# Replacements in an antibody Fv against a DUF2188 domain-containing protein

Target, a DUF2188 domain-containing protein from Sphingomonadaceae: MPTSRNDFHVFRRGLEWAVSLHGVALDVFASQKAALNRAIDAAHQIGMQGSEAQVLLIESNSSPRPQWVFGHHPYPPTA

Starting Fv, numbered sequentially along each chain: VH: QVQLVQSGAEVKKPGASVKVSCKAFGYTFTKYDMHWVRQAPGQGLEWVGWIKKKNGETNYAQKFQGRVTMTRDTSISTAYMELSRLRSDDTAVYYCARGMEFLNEMAIWGQGTMVTVSS VL: DIQMTQSPSSVSASVGDRVTIACRASESVDNDLNWYQQRPGKAPQLLIYAAAILYSGVPSRFSGSGSGTDFTLTINSLQPEDFATYYCQQNYSSPFTFGGGTKLEIK

A model of the two together, with the target as the first chain:
Amino acid sequence: MPTSRNDFHVFRRGLEWAVSLHGVALDVFASQKAALNRAIDAAHQIGMQGSEAQVLLIESNSSPRPQWVFGHHPYPPTA
Amino acid sequence: QVQLVQSGAEVKKPGASVKVSCKAFGYTFTKYDMHWVRQAPGQGLEWVGWIKKKNGETNYAQKFQGRVTMTRDTSISTAYMELSRLRSDDTAVYYCARGMEFLNEMAIWGQGTMVTVSS
Amino acid sequence: DIQMTQSPSSVSASVGDRVTIACRASESVDNDLNWYQQRPGKAPQLLIYAAAILYSGVPSRFSGSGSGTDFTLTINSLQPEDFATYYCQQNYSSPFTFGGGTKLEIK
């Protein structure tokens, strides 16, 4: 049984970094840090409303991996 | 409802030209790239080229360079592909396909236009 | 141009099976690899982009993996509506070339 989960994907596209949710691109950024921060902000907002949310990073030569998980990582993220 | 509606089937003789239209509905036309992809009967997909949202710049597969022209009329939300000096191996279904906002993956497709080139 | 090679060219499977389709690029395309489904007589539909991201509305039984030159589409628990032809496509470098397709037939 599928449970709705809010997985933000952050991935590189050329010289930019994109953020998508539920298969739809939301925005692009000049840096990975900016894309991750935006995704984490959005995931945190969703999590505070009671839904599951996380941010996954897609890199070359690896499976998508969690960068931030609501309820398991601090907000704002620490250095 | 986001939708791409293409012009009807065409039958052409070798050496002629064809111009296929693709009218967009339900979204802001100028925010998205438009691709053209063809498929010969019983064959796979072949990328022909695209017209980008930025100033209508175009890029074509080398195979079509010099024979294809992609244009758009933003006042009527319509993209066009014209292929000249037609040959029998240009017989195919031609699809228009819209990119995603911010990205260029082909998310929304037209219904296809059959172009038949026969002597 | 970057050549995309799919294997197998066709596969027969039963409802409920797990099916794996491979796609290989002639040079690295990073994660700029997309998968499309085309049912007979219909336009293609986007399934997966950026190698692993399911497009909106695509069932979770579909998944994509890989990066660089070697990519895989997996269908877990095959359903009757999944028989179609599947294409990979790179959008790393123009022209944005497709693989030759894999026809999935249900036994």
């Amino acid at each position: 049984m599928p449970t709705s989960r809010n997985d933000f994907h952050v991935f590189r596209r050329g010289l930019e970094w994109a953020v998508s949710l539920h298969g739809v691109a939301l925005d692009v950024f000049a840096s990975q840090k900016a894309a991750l921060n935006r995704a984490i902000d959005a995931a945190h907002q969703i999590g505070m409303q009671g839904s599951e949310a996380q941010v996954l990073l897609i890199e070359s030569n690896s499976s998508p991996r969690p960068q931030w998980v609501f309820g398991h990582h601090p907000y704002p993220p620490t250095a | 409802q986001v939708q791409l509606v293409q012009s009807g089937a065409e039958v052409k003789k070798p050496g002629a030209s064809v111009k296929v239209s693709c009218k967009a509905f339900g979204y802001t036309f100028t925010k998205y790239d438009m691709h053209w992809v063809r498929q010969a009967p019983g064959q796979g997909l072949e990328w022909v080229g695209w017209i980008k949202k930025k100033n209508g710049e175009t890029n074509y597969a080398q195979k079509f360079q010099g024979r294809v022209t992609m244009t758009r009329d933003t006042s009527i939300s319509t993209a066009y592909m014209e292929l000249s000096r037609l040959r029998s191996d240009d017989t195919a279904v031609y699809y228009c396909a819209r990119g995603m906002e911010f990205l260029n993956e082909m998310a929304i497709w037209g219904q296809g236009t059959m172009v038949t080139v026969s002597s | 141009d970057i050549q995309m090679t799919q294997s197998p060219s066709s596969v027969s499977a039963s409802v409920g099976d797990r099916v794996t389709i491979a796609c290989r690029a002639s040079e690295s395309v990073d994660n700029d690899l997309n998968w499309y489904q085309q049912r007979p007589g219909k336009a293609p539909q986007l399934l997966i982009y950026a190698a692993a991201i399911l497009y909106s509305g695509v069932p979770s039984r579909f998944s994509g993996s890989g990066s660089g030159t070697d990519f895989t589409l997996t269908i877990n628990s095959l359903q009757p509506e999944d028989f179609a032809t599947y294409y990979c496509q790179q959008n790393y470098s123009s022209p944005f070339t497709f693989g030759g397709g894999t026809k999935l037939e249900i036994k």

All structures and binding outcomes here are computational predictions, and none has been measured.

## Heavy-chain D to F at position 33

Q: What does changing heavy-chain D to F at position 33, in CDR-H1, do?

A: It is predicted to weaken binding, so the starting Fv remains the working design. The aspartate has no consistent contact with the target, and the variant cannot be placed reliably, so contacts do not explain the loss.

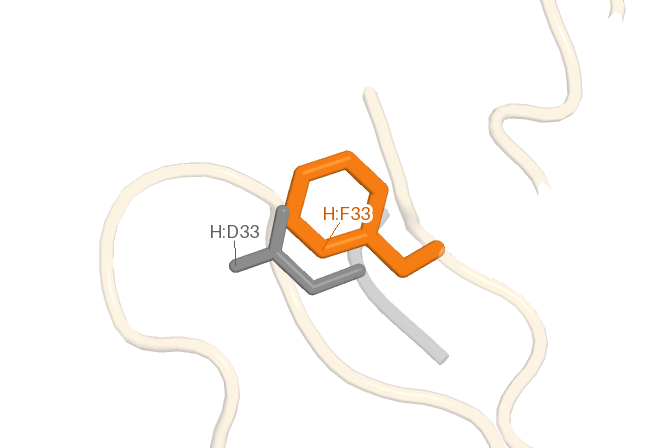
Heavy-chain D to F at position 33, old side chain gray and new orange, with no target residue (blue in other close-ups) near enough to draw. Throughout, dashed lines are the polar contacts of just the one model drawn; the description keeps to bonds found in a majority of the models.

## Heavy-chain E to D at position 105

Q: How does heavy-chain E to D at position 105, in CDR-H3, fare?

A: This replacement is predicted to strengthen binding and joins the working design. Either acid forms a salt bridge with target R13. Aspartate is one methylene shorter and may hold that charge pair in a better geometry.

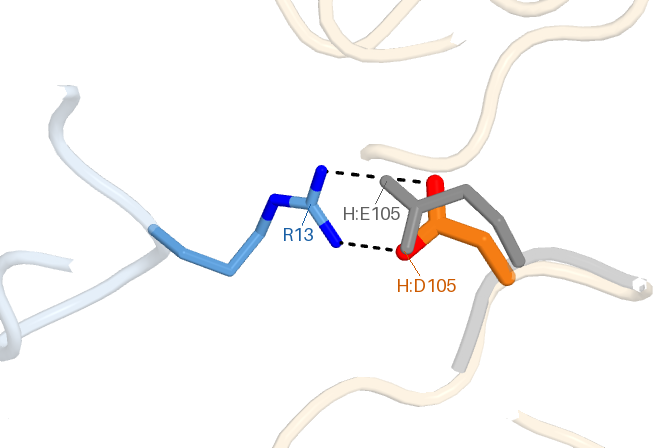
Heavy-chain E to D at position 105, with target R13.

## Light-chain A to V at position 52

Q: What follows from light-chain A to V at position 52, in CDR-L2?

A: Binding is predicted to improve, and valine is kept. Alanine has no persistent contact in the working design, whereas valine rests against target I58 and P64. The added hydrophobic packing apparently outweighs a lost hydrogen bond between light-chain S67 and target N61.

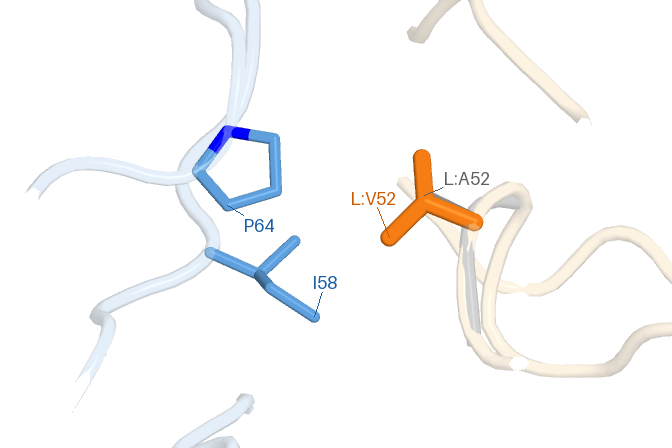
Light-chain A to V at position 52, with target I58 and P64.

## Heavy-chain F to V at position 102 and L to M at 103, light-chain A to E at 50

Q: What do these CDR-H3 and CDR-L2 replacements do together?

A: They are predicted to impair binding severely, and none is kept. Heavy-chain V102 retains target D27 and V28 but trades L26 for A25, while M103 retains F11 and A25 but loses R13. Light-chain E50 still meets target F11 and adds a salt bridge to R13. Poorer packing may outweigh that new charge pair, though no replacement can be blamed alone.

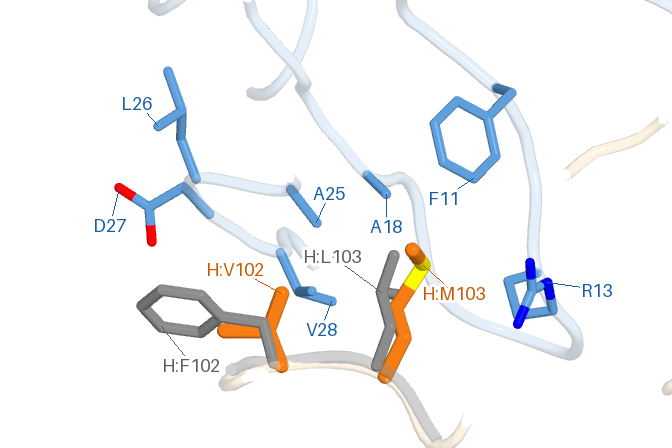
Heavy-chain F to V at position 102 and L to M at 103, with target F11, R13 and A25 through V28.

## Heavy-chain F to R at position 102

Q: What happens with heavy-chain F to R at position 102, in CDR-H3?

A: The variant is predicted to bind more weakly and is dropped. Phenylalanine lies along the target strand at L26, D27 and V28. Arginine loses L26 and forms no salt bridge with D27, suggesting that a flat, nonpolar ring suits this surface better than a flexible, charged chain.

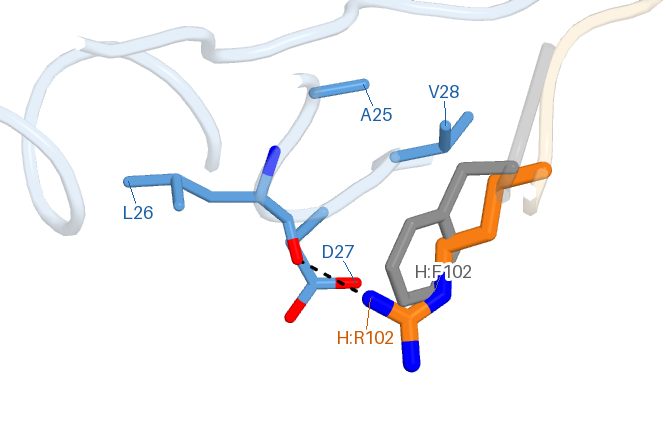
Heavy-chain F to R at position 102, with target A25 through V28.

## Light-chain I to E at position 53

Q: How does light-chain I to E at position 53, in CDR-L2, affect binding?

A: It is predicted to impair binding, so isoleucine stays. Isoleucine covers target H9, F11 and I58. Glutamate gains a hydrogen bond to H9 but gives up I58, and heavy-chain L103 loses target F11. A charge probably sits poorly on this largely hydrophobic patch.

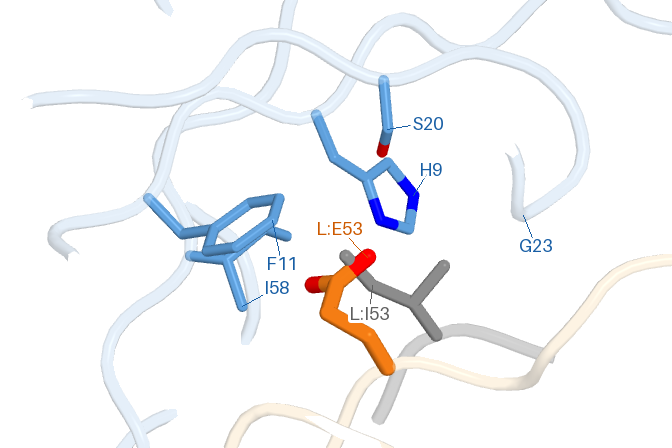
Light-chain I to E at position 53, with target H9, F11 and I58.

## Heavy-chain F to M at position 102

Q: What is the effect of heavy-chain F to M at position 102?

A: Predicted binding weakens, and phenylalanine remains. Methionine reaches the same target residues, L26, D27 and V28, so the contacts alone give no explanation. Taken with the valine and arginine variants, this suggests that the ring's breadth and rigidity matter.

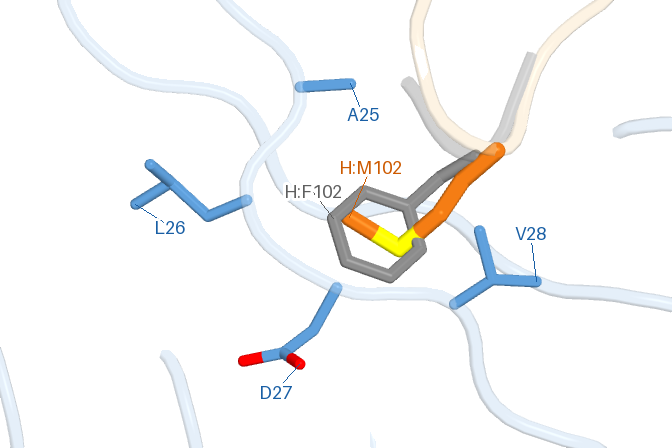
Heavy-chain F to M at position 102, with target A25 through V28.

## Light-chain N to D at position 91

Q: What comes of light-chain N to D at position 91, in CDR-L3?

A: It is predicted to weaken binding greatly and is discarded. Asparagine only grazes target R13, while aspartate makes a salt bridge and a backbone hydrogen bond to it. However, heavy-chain D105 loses its own bridge to R13, and light-chain N31 and V52 lose target I58 and P64, respectively. The new acid may compete for an arginine that is already well paired.

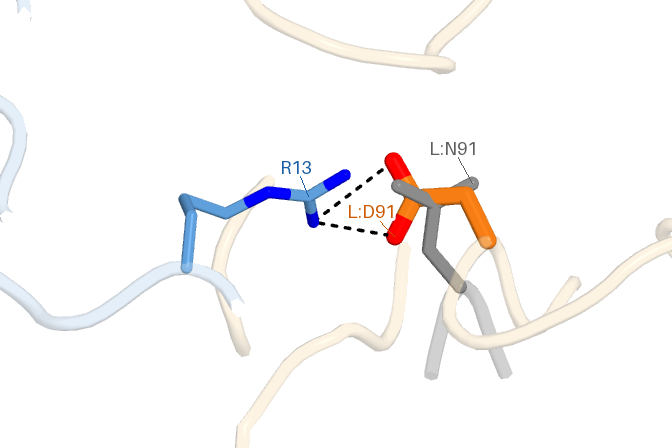
Light-chain N to D at position 91, with target R13.

## Light-chain D to L at position 30

Q: How does light-chain D to L at position 30, in CDR-L1, turn out?

A: Binding is predicted to weaken sharply, so aspartate stays. In the working design it lightly contacts target S60, whereas leucine brushes G14. Other light-chain residues lose packing against target I58, S60 and P64, so the replacement may shift this whole edge of the interface.

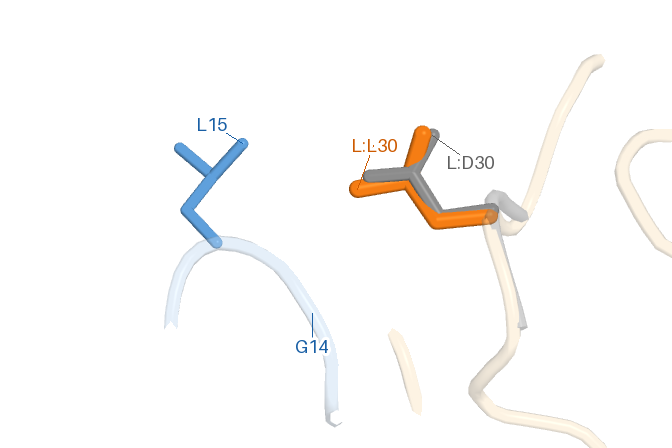
Light-chain D to L at position 30, with the old binder overlaid on the new pose beside target G14 and L15.

## Light-chain I to Y at position 53

Q: What does light-chain I to Y at position 53 do?

A: This replacement is predicted to impair binding greatly and is not kept. The variant has no dependable modelled placement, so its contacts are uncertain. Tyrosine may be too bulky for isoleucine's place against target H9, F11 and I58. Like the glutamate result, this points toward a compact, nonpolar side chain.

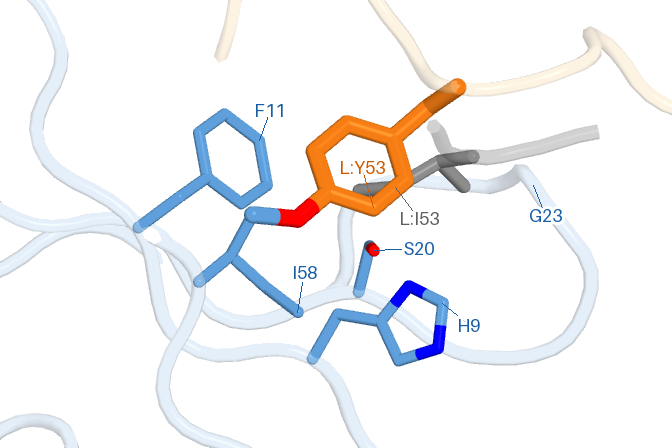
Light-chain I to Y at position 53, with target H9, F11 and I58.

## Heavy-chain K to G at position 54, light-chain N to I at 31 and S to L at 94

Q: How does this combination in CDR-H2, CDR-L1 and CDR-L3 fare?

A: It is predicted to improve binding, and all three replacements enter the working design. Light-chain I31 keeps asparagine's contact with target I58 and adds F11, while the other two positions make no lasting contact before or after. Heavy-chain F102 gains target A25, light-chain D30 gains a hydrogen bond to target S60, and light-chain V52 loses target P64. Wider hydrophobic coverage is a plausible cause, but no variant separates the three replacements.

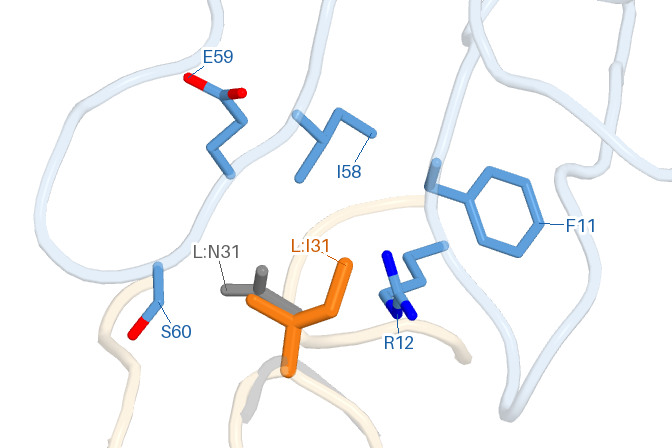
Light-chain N to I at position 31, with target F11, I58 and S60.

## Light-chain S to G at position 93

Q: What happens with light-chain S to G at position 93, in CDR-L3?

A: Predicted binding is essentially unchanged, and the working design keeps serine. Neither residue engages the target consistently, which probably explains why removing the side chain matters little.

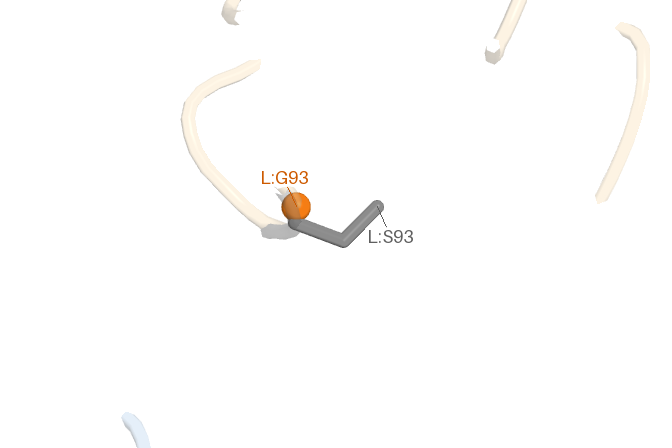
Light-chain S to G at position 93, with no target residue near enough to draw.

## Heavy-chain D to I at position 105, light-chain D to I at 30 and A to L at 50

Q: What follows from these replacements in CDR-H3, CDR-L1 and CDR-L2?

A: Together they are predicted to weaken binding severely, and all are dropped. Beforehand, heavy-chain D105 pairs with target R13, light-chain D30 hydrogen-bonds to target S60, and light-chain A50 sits against target F11. The variant's position on the target is uncertain. Isoleucine side chains cannot make those polar interactions, and leucine may crowd F11, but each replacement's share is unknown.

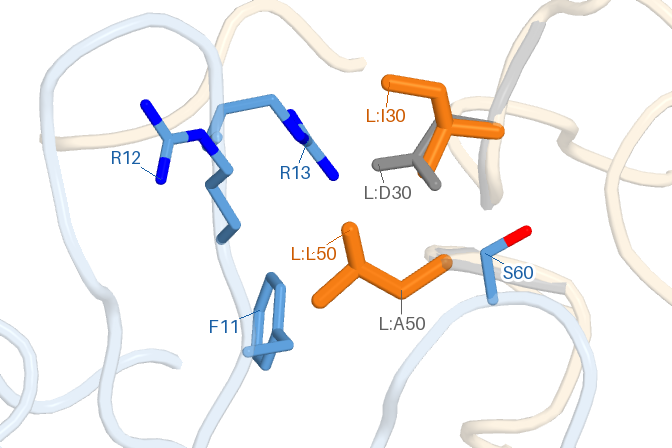
Light-chain D to I at position 30 and A to L at 50, overlaid on the earlier design's pose with target F11, R12, R13 and S60.

## Light-chain Y to N at position 49, Y to F at 55 and S to K at 56

Q: What do these replacements in CDR-L2 and the adjoining framework do?

A: Binding is predicted to be greatly impaired, so the working design stands. Light-chain Y49 lies against target F11 and G23 and hydrogen-bonds to S20 and the G23 backbone, while light-chain Y55 and S56 merely skim the target around G23. No reliable arrangement emerges for the variant. Losing the Y49 ring and hydroxyl is a likely cause, although that change is not tested alone.

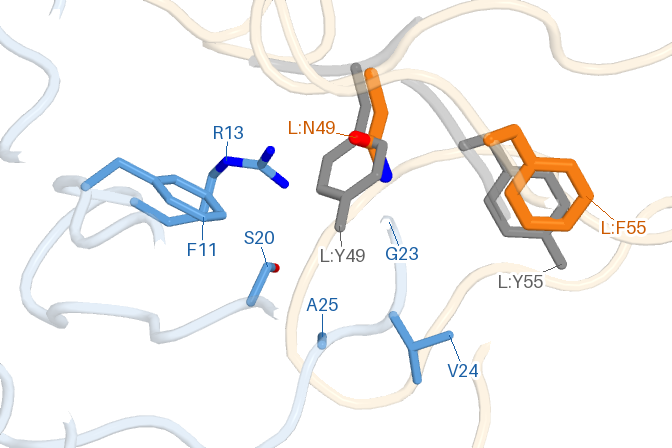
Light-chain Y to N at position 49 and Y to F at 55, overlaid on the earlier design's pose with target F11, S20 and G23.

## Heavy-chain E to R at position 101, N to T at 104 and M to I at 106

Q: How do these CDR-H3 replacements affect binding?

A: They are predicted to leave binding about the same and are not adopted. Heavy-chain position 101 grazes target A25 with either charge, position 104 loses a faint contact with target R13, and position 106 has no regular contact either way. Light-chain I31 loses target F11 without evident net cost. The replaced side chains appear peripheral to the interface.

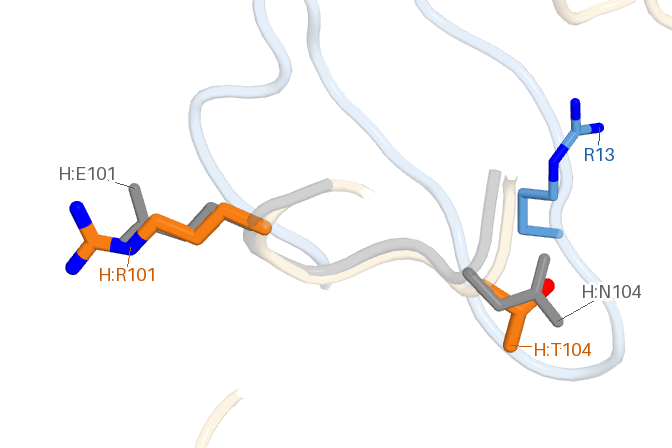
Heavy-chain E to R at position 101 and N to T at 104, with target R13.

## The resulting design and what the target wants

The best design overall carries heavy-chain K to G at position 54 and E to D at 105, plus light-chain N to I at 31, A to V at 52 and S to L at 94. It is predicted to bind far more strongly than the starting Fv, with a confidently modelled interface.

Final sequence: VH: QVQLVQSGAEVKKPGASVKVSCKAFGYTFTKYDMHWVRQAPGQGLEWVGWIKKGNGETNYAQKFQGRVTMTRDTSISTAYMELSRLRSDDTAVYYCARGMEFLNDMAIWGQGTMVTVSS VL: DIQMTQSPSSVSASVGDRVTIACRASESVDIDLNWYQQRPGKAPQLLIYAAVILYSGVPSRFSGSGSGTDFTLTINSLQPEDFATYYCQQNYSLPFTFGGGTKLEIK

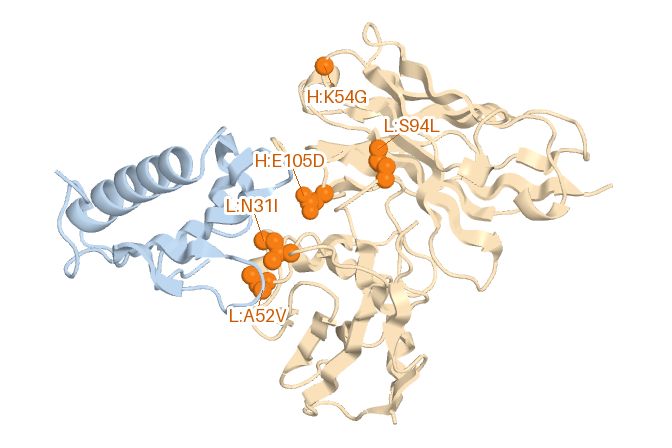
The final complex, with the target pale blue, the binder pale orange and side chains that differ from the start as orange spheres.

The predictions favor compact, nonpolar side chains over target H9, F11 and I58, supplied by light-chain I31, A50, V52 and I53 together with heavy-chain L103. They also favor aromatic rings nearby: heavy-chain F102 along target A25 through V28, and light-chain Y49, which combines packing with hydrogen bonds to target S20 and G23.

Target R13 is best served in these models by heavy-chain D105 and light-chain D32. The target loop at S60 and N61 takes small polar partners, light-chain D30 and S67.

The predictions argue against another acid at light-chain 91, glutamate or tyrosine at light-chain 53, a hydrophobic residue at light-chain 30, phenylalanine at heavy-chain 33, and removing the ring at heavy-chain 102. Overall, they favor extending hydrophobic packing modestly while preserving the existing salt bridges to target R13.